Client: My target is the response regulatory domain of an uncharacterized 76.5 kDa protein from the phbC 3' region of Thiocystis violacea: RVLYLGSDQGLMRDLTALVEPKSVQLVQLGSASALAQELRRLAPEVVILDAAAVSVEGGLAAFLGTLYGGEAFHPRAICIARAGSGEDRMEQRLAALRAGAASYLVPPISVKRLASRVLRMC

The starting antibody Fv is: VH: QVQLVQSGAEVKKPGASVKVSCKASGYTFTNYRINWVRQAPGQGLEWMGWIPPKFGTTNYAQKVQGRVTMTADTSTSTAYMDLRSLRSDDTAVYYCARSPIDSRGPVKSVWGQGTTVTVSS VL: DIVMTQTPLSLSVTPGQPASISCKSSQSLLSFLGNTFLYWYLQKPGQPPQLLIYKASNRASGVPDRFSGSGSGTDFTLKISRVEAEDVGIYYCMQFRELPVTFGQGTKVEIK

Computed backbone of the complex, before any changes:
Amino acid sequence: RVLYLGSDQGLMRDLTALVEPKSVQLVQLGSASALAQELRRLAPEVVILDAAAVSVEGGLAAFLGTLYGGEAFHPRAICIARAGSGEDRMEQRLAALRAGAASYLVPPISVKRLASRVLRMC
Amino acid sequence: QVQLVQSGAEVKKPGASVKVSCKASGYTFTNYRINWVRQAPGQGLEWMGWIPPKFGTTNYAQKVQGRVTMTADTSTSTAYMDLRSLRSDDTAVYYCARSPIDSRGPVKSVWGQGTTVTVSS
Amino acid sequence: DIVMTQTPLSLSVTPGQPASISCKSSQSLLSFLGNTFLYWYLQKPGQPPQLLIYKASNRASGVPDRFSGSGSGTDFTLKISRVEAEDVGIYYCMQFRELPVTFGQGTKVEIK
């Protein structure tokens, strides 16, 4: 089971079509604040985190720190950078990876490549 | 028959809450997200949010975030929308609608009949 | 938020004549695998909206073939080849490419 924190319905539908036939269920979350509770309830193997959906001070790295600073179950995190900005992406990428991200992707996203990574991590 | 049947009209005072129900029949309730859309008198359509009944993982429009709770009872195939701290600009017809994005094969339009909520002092 | 802009906002049509409604989105509605998340609805007087067109160009079940949708990316058009009396109402485009779901302002279609 995979959680997606983000607002991109095109990604959600395309990725579901690629992973559902392989018995991987994709579940979308509406808010970053709900993620810790849903990690315990749904126990996903992978979380996909869209930077645009993580509007906290310190970005993805700070969010990962909060997420992994809690208890027990630590899914592998695939992070997606914000669309359209490249200036600080290398710094943000390194910070996310240092905070524990398993992968960091920069748009435009290859949904096929993302699906392959998700399936490999499950 | 695939249908969504909503609860009846409500008249409320500012500051009150309203809970609208949406009972589904004729299809597998857990396969489709339920959208809530409202329409103020003489105005266009405004999306409020949705709920996938299987997981309950809601998404709300920013304008109503903090005031709305959407739930689904899979044992009764019924979705609910609870809007709190009502204001006069919440006066609208509230619709539930089955998401067309979840359809496989021929897509069918499925909307509830609408529930009029009037907020007046 | 993706802004959906419809033109015209009002349209008066002689029965049997064609009608055309434009919808523009502030961002592309196309996904990586080629799905286009643009939908057209008709709301007849006193009724809930009903889906006419899904994924820009596909007619929903039970919709007459005088309705057709076209367009790509950010520019979309709904055409009614011969307007009938039962086609009066308000037409909305809607995008489902990204949350929040957003609608155009509506186009009121009337018979002259």

How does it sit?

Consultant: Every structure and binding outcome here is computed, not measured. H: and L: mark the heavy and light chains, target residues have no prefix, and numbering runs sequentially along each chain.

CDR-L1 lies against the helix carrying G10, R13 and D14, while CDR-L3 pairs with the backbone where that helix begins. CDR-H2 covers the strand around V27, and CDR-H3 reaches R13.

Client: Up, down or flat: binding after L:S31R?

Consultant: Sharply down, in the prediction. The serine fits against G10 and hydrogen-bonds to D14. With arginine, no reliable pose emerges, perhaps because such a long side chain has no room beside the helix.

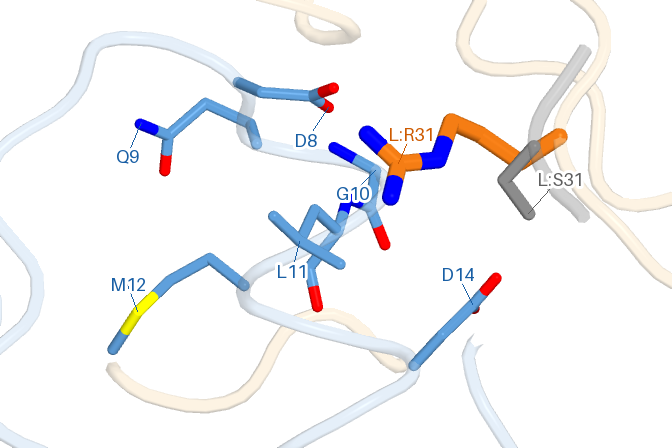
L:S31R overlaid on the parent pose near G10 and D14, with the old side chain gray, the new one orange and target residues blue. Dashes in these pictures mark polar contacts in a single prediction; a bond that most other predictions lack is treated as absent in the text.

Client: Is L:F96D predicted to improve on the parent sequence?

Consultant: Yes, an improvement. This CDR-L3 phenylalanine only grazes Q9, whereas aspartate forms a salt bridge with R13. That arginine also gains a hydrogen bond from L:Y39 and trades one positive neighbour, L:K55, for another, H:R33. Pairing its charge probably explains the gain, and L:F96D joins the parent sequence.

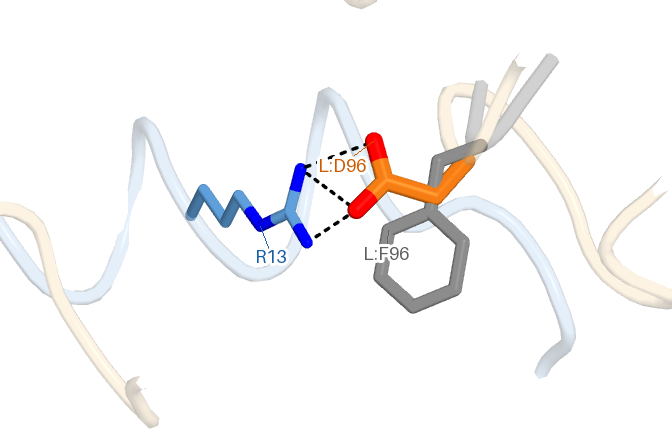
L:F96D beside target residue R13.

Client: Verdict on L:F32V?

Consultant: Detrimental to predicted binding. Both residues touch V111 and bond to D14 through the CDR-L1 backbone, so the contacts don't explain the drop. Valine may simply cover less surface than a ring.

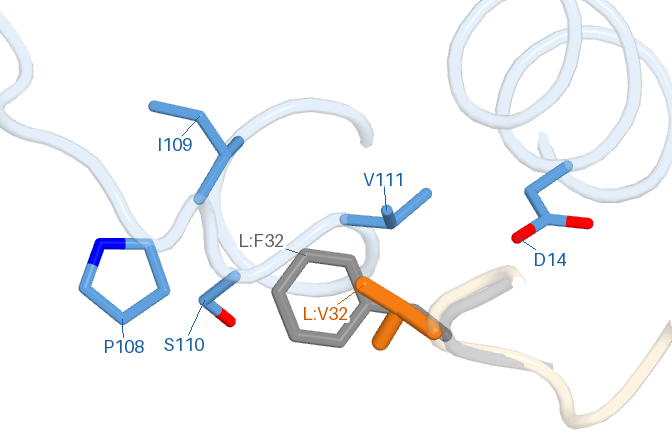
L:F32V with target residues D14, I109 and V111.

Client: What verdict would you give H:F55Y with H:T57V?

Consultant: Unfavourable; modelled binding goes down. Tyrosine keeps the V27 contact and backbone bond to R41, hydrogen-bonds to Q25, and touches R1 instead of L42. Valine still rests on V27 and L29 but lacks the hydroxyl that bonds to the Q28 backbone. Either substitution could be responsible, and neither is kept.

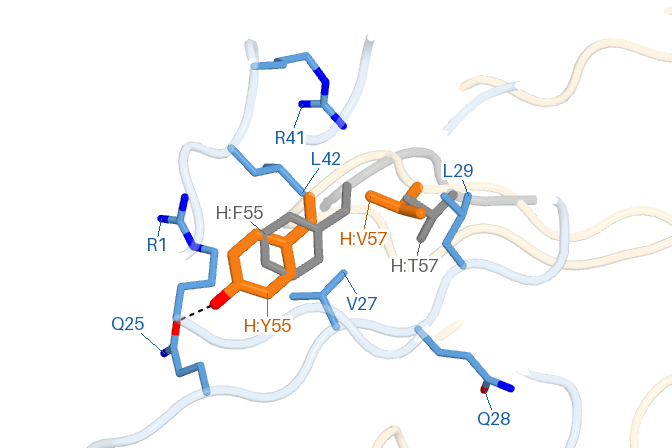
H:F55Y and H:T57V with target residues Q25, V27, Q28, L29 and R41.

Client: Weaker or stronger with L:L33I?

Consultant: Much weaker, as computed. Leucine lies against D14, L18 and V111, with its backbone bonded to D14. Isoleucine gives these up for G10 and L11. Branching next to the backbone may stop CDR-L1 from seating as before.

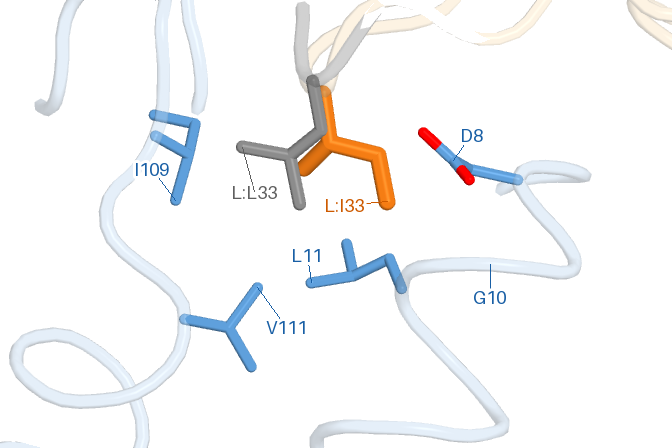
L:L33I near G10 and L11, with the parent overlaid on the variant's pose.

Client: Does L:F37E send binding up, down or nowhere?

Consultant: Up, by prediction. This CDR-L1 phenylalanine leans on G10 and R13; glutamate stays against R13 and adds a salt bridge. That apparently outweighs losing the L:Y39 bond to R13 and a salt bridge between H:R104 and E20. L:F37E is carried forward.

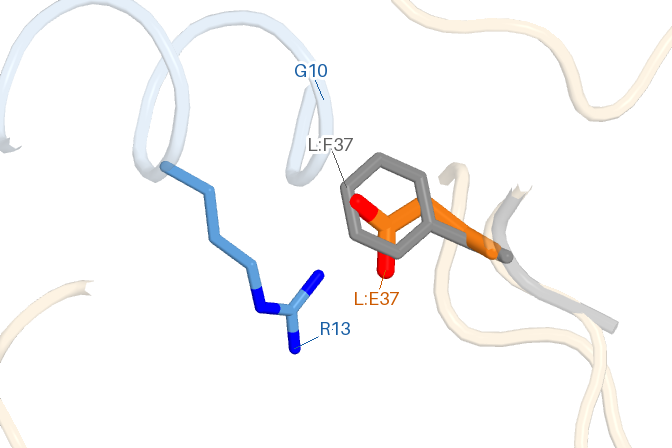
L:F37E with target residues G10 and R13.

Client: Is L:E98A with L:L99P expected to beat the parent sequence?

Consultant: No, roughly equal, so neither is kept. Alanine only brushes S7, where glutamate rests against it. Proline still touches S7 and Q9, but it has no amide hydrogen and the backbone bond to S7 disappears. The pose shifts, loosening CDR-H2, while new contacts from L:F32 to D8 and H:I101 to R13 may compensate.

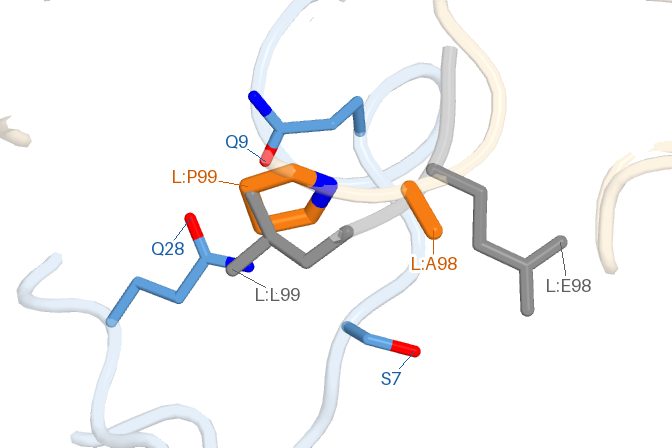
L:E98A and L:L99P with target residues S7, Q9 and Q28.

Client: Verdict on L:R97E?

Consultant: Strongly detrimental to modelled binding. This CDR-L3 arginine forms a salt bridge with D8 and pairs backbones with Q9 and G10. The variant has no dependable pose, plausibly because glutamate turns attraction to D8 into repulsion.

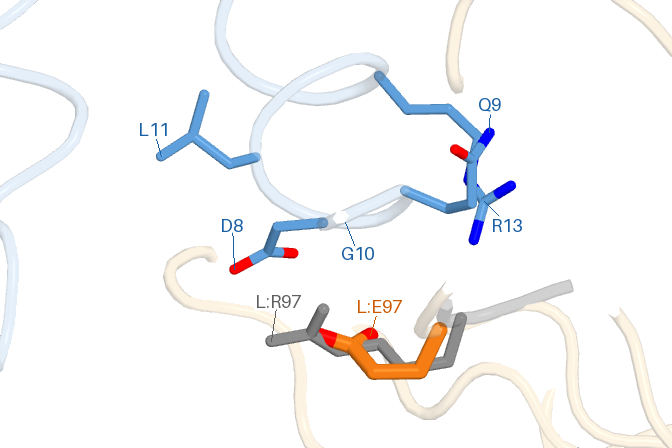
L:R97E with target residues D8, Q9 and G10.

Client: How would you judge H:K108F together with L:F32Y?

Consultant: Favourable; predicted binding goes up. Tyrosine retains phenylalanine's contacts with L11, I109, V111 and D14, reaches G10, and hydrogen-bonds to D8. Neither residue at H:108, in CDR-H3, steadily touches the target. The tyrosine offers the more visible explanation, but the two effects aren't separated. Both enter the parent sequence.

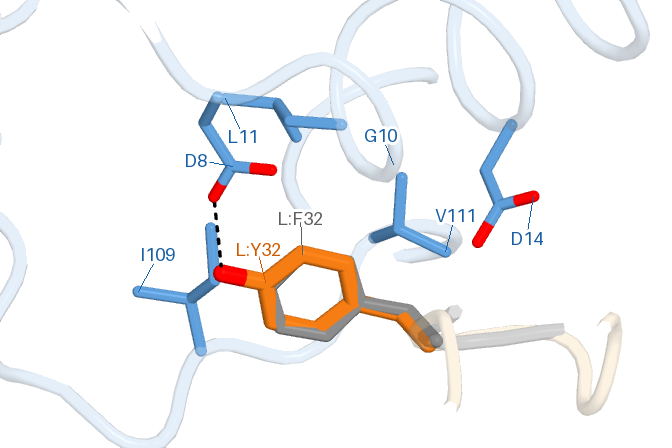
L:F32Y with target residues D8, G10, L11, D14, I109 and V111.

Client: Weaker or stronger with L:Y32K?

Consultant: Weaker, as modelled. Lysine preserves the backbone bond to D14 and the V111 contact but loses D8, G10, L11 and I109. A flexible, charged chain seems a poor replacement for a ring on this partly hydrophobic patch, even with aspartates nearby.

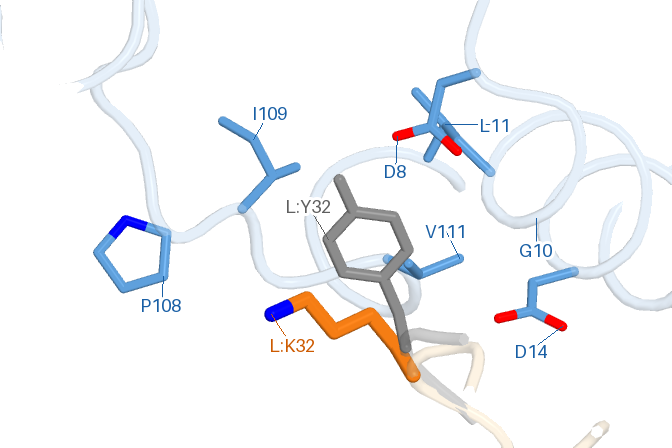
L:Y32K with target residues D8, L11, D14 and V111.

Client: Up, down or flat after H:D102E?

Consultant: Down, the prediction says. The CDR-H3 aspartate sits near the like-charged E20. Glutamate keeps that charge, adds length and only skims R13, D14 and A17. The pose shifts, taking H:W50 off Q9 and H:F55 off Q25 and V27, which may be the real cost.

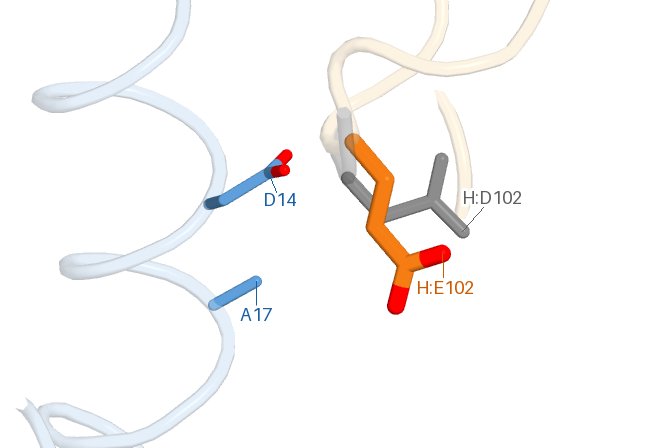
H:D102E near D14 and A17, with the parent overlaid on the variant's pose.

Client: Is H:N59Q predicted to be an improvement?

Consultant: No, about equal, so asparagine stays. It makes only glancing contact with L29 and G30 from CDR-H2. The longer glutamine also approaches G6 and Q28 but takes no firm hold.

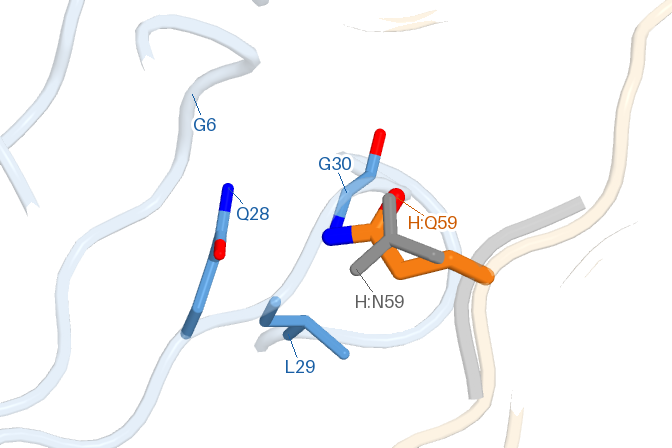
H:N59Q with target residues G6, Q28, L29 and G30.

Client: Verdict on L:L33F with L:R97N?

Consultant: Highly detrimental to computed binding. Phenylalanine settles on L11, I109 and V111, giving up D14, L18 and K112. Asparagine keeps the backbone bond to Q9 but loses G10 and the D8 salt bridge. L:Y32 loses its hold on D8 too. Both substitutions plausibly contribute, as each position suffers when changed alone.

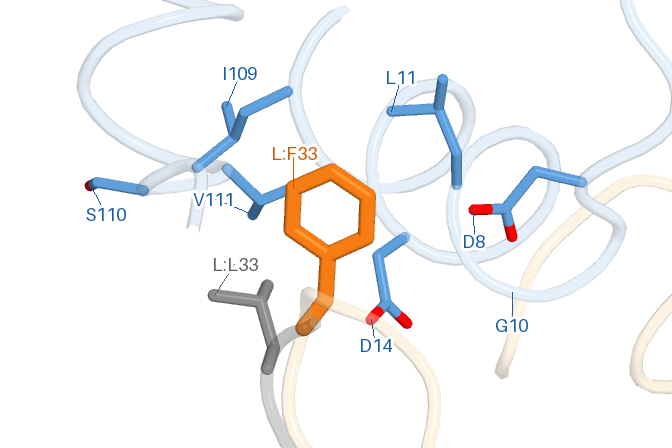
L:L33F near L11, I109 and V111, with the parent overlaid on the variant's pose.

Client: What verdict would you give L:L99T?

Consultant: Neutral; expected binding is flat, and leucine stays. Threonine keeps the backbone bond to S7 and the Q9 contact. Packing against S7 lapses here and at L:E98, which also loses its hydrogen bond, suggesting those contacts add little.

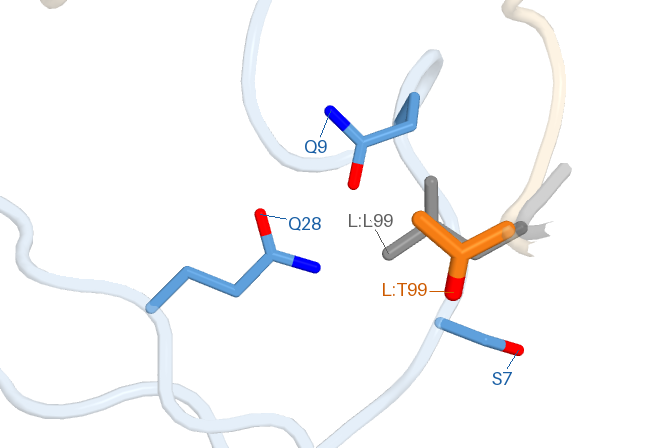
L:L99T with target residues S7, Q9 and Q28.

Client: Which design is best overall?

Consultant: The one carrying L:F96D, L:F37E, L:F32Y and H:K108F, predicted to bind far better than the start: VH: QVQLVQSGAEVKKPGASVKVSCKASGYTFTNYRINWVRQAPGQGLEWMGWIPPKFGTTNYAQKVQGRVTMTADTSTSTAYMDLRSLRSDDTAVYYCARSPIDSRGPVFSVWGQGTTVTVSS VL: DIVMTQTPLSLSVTPGQPASISCKSSQSLLSYLGNTELYWYLQKPGQPPQLLIYKASNRASGVPDRFSGSGSGTDFTLKISRVEAEDVGIYYCMQDRELPVTFGQGTKVEIK

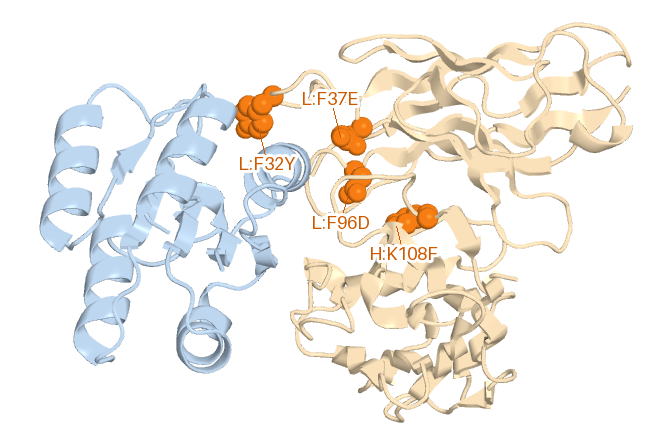
The final complex, with the target pale blue, the binder pale orange and side chains that differ from the start as orange spheres.

Client: What does this target want from a binder?

Consultant: The predictions favour acidic side chains at L:37 and L:96 around R13, and arginine at L:97 opposite D8. Around D14 they favour a small serine at L:31, an aromatic ring at L:32, where tyrosine can also bond to D8, and leucine at L:33. H:W50 on Q9, with H:F55 and H:T57 on the strand, completes the main interface. H:59, L:98 and L:99 appear more tolerant.

They argue against arginine at L:31, valine or lysine at L:32, reversing the charge at L:97, and pairing H:F55Y with H:T57V. Even conservative changes, such as isoleucine at L:33 or glutamate at H:102, are disfavoured, apparently because this surface needs matching shape as well as matching charge.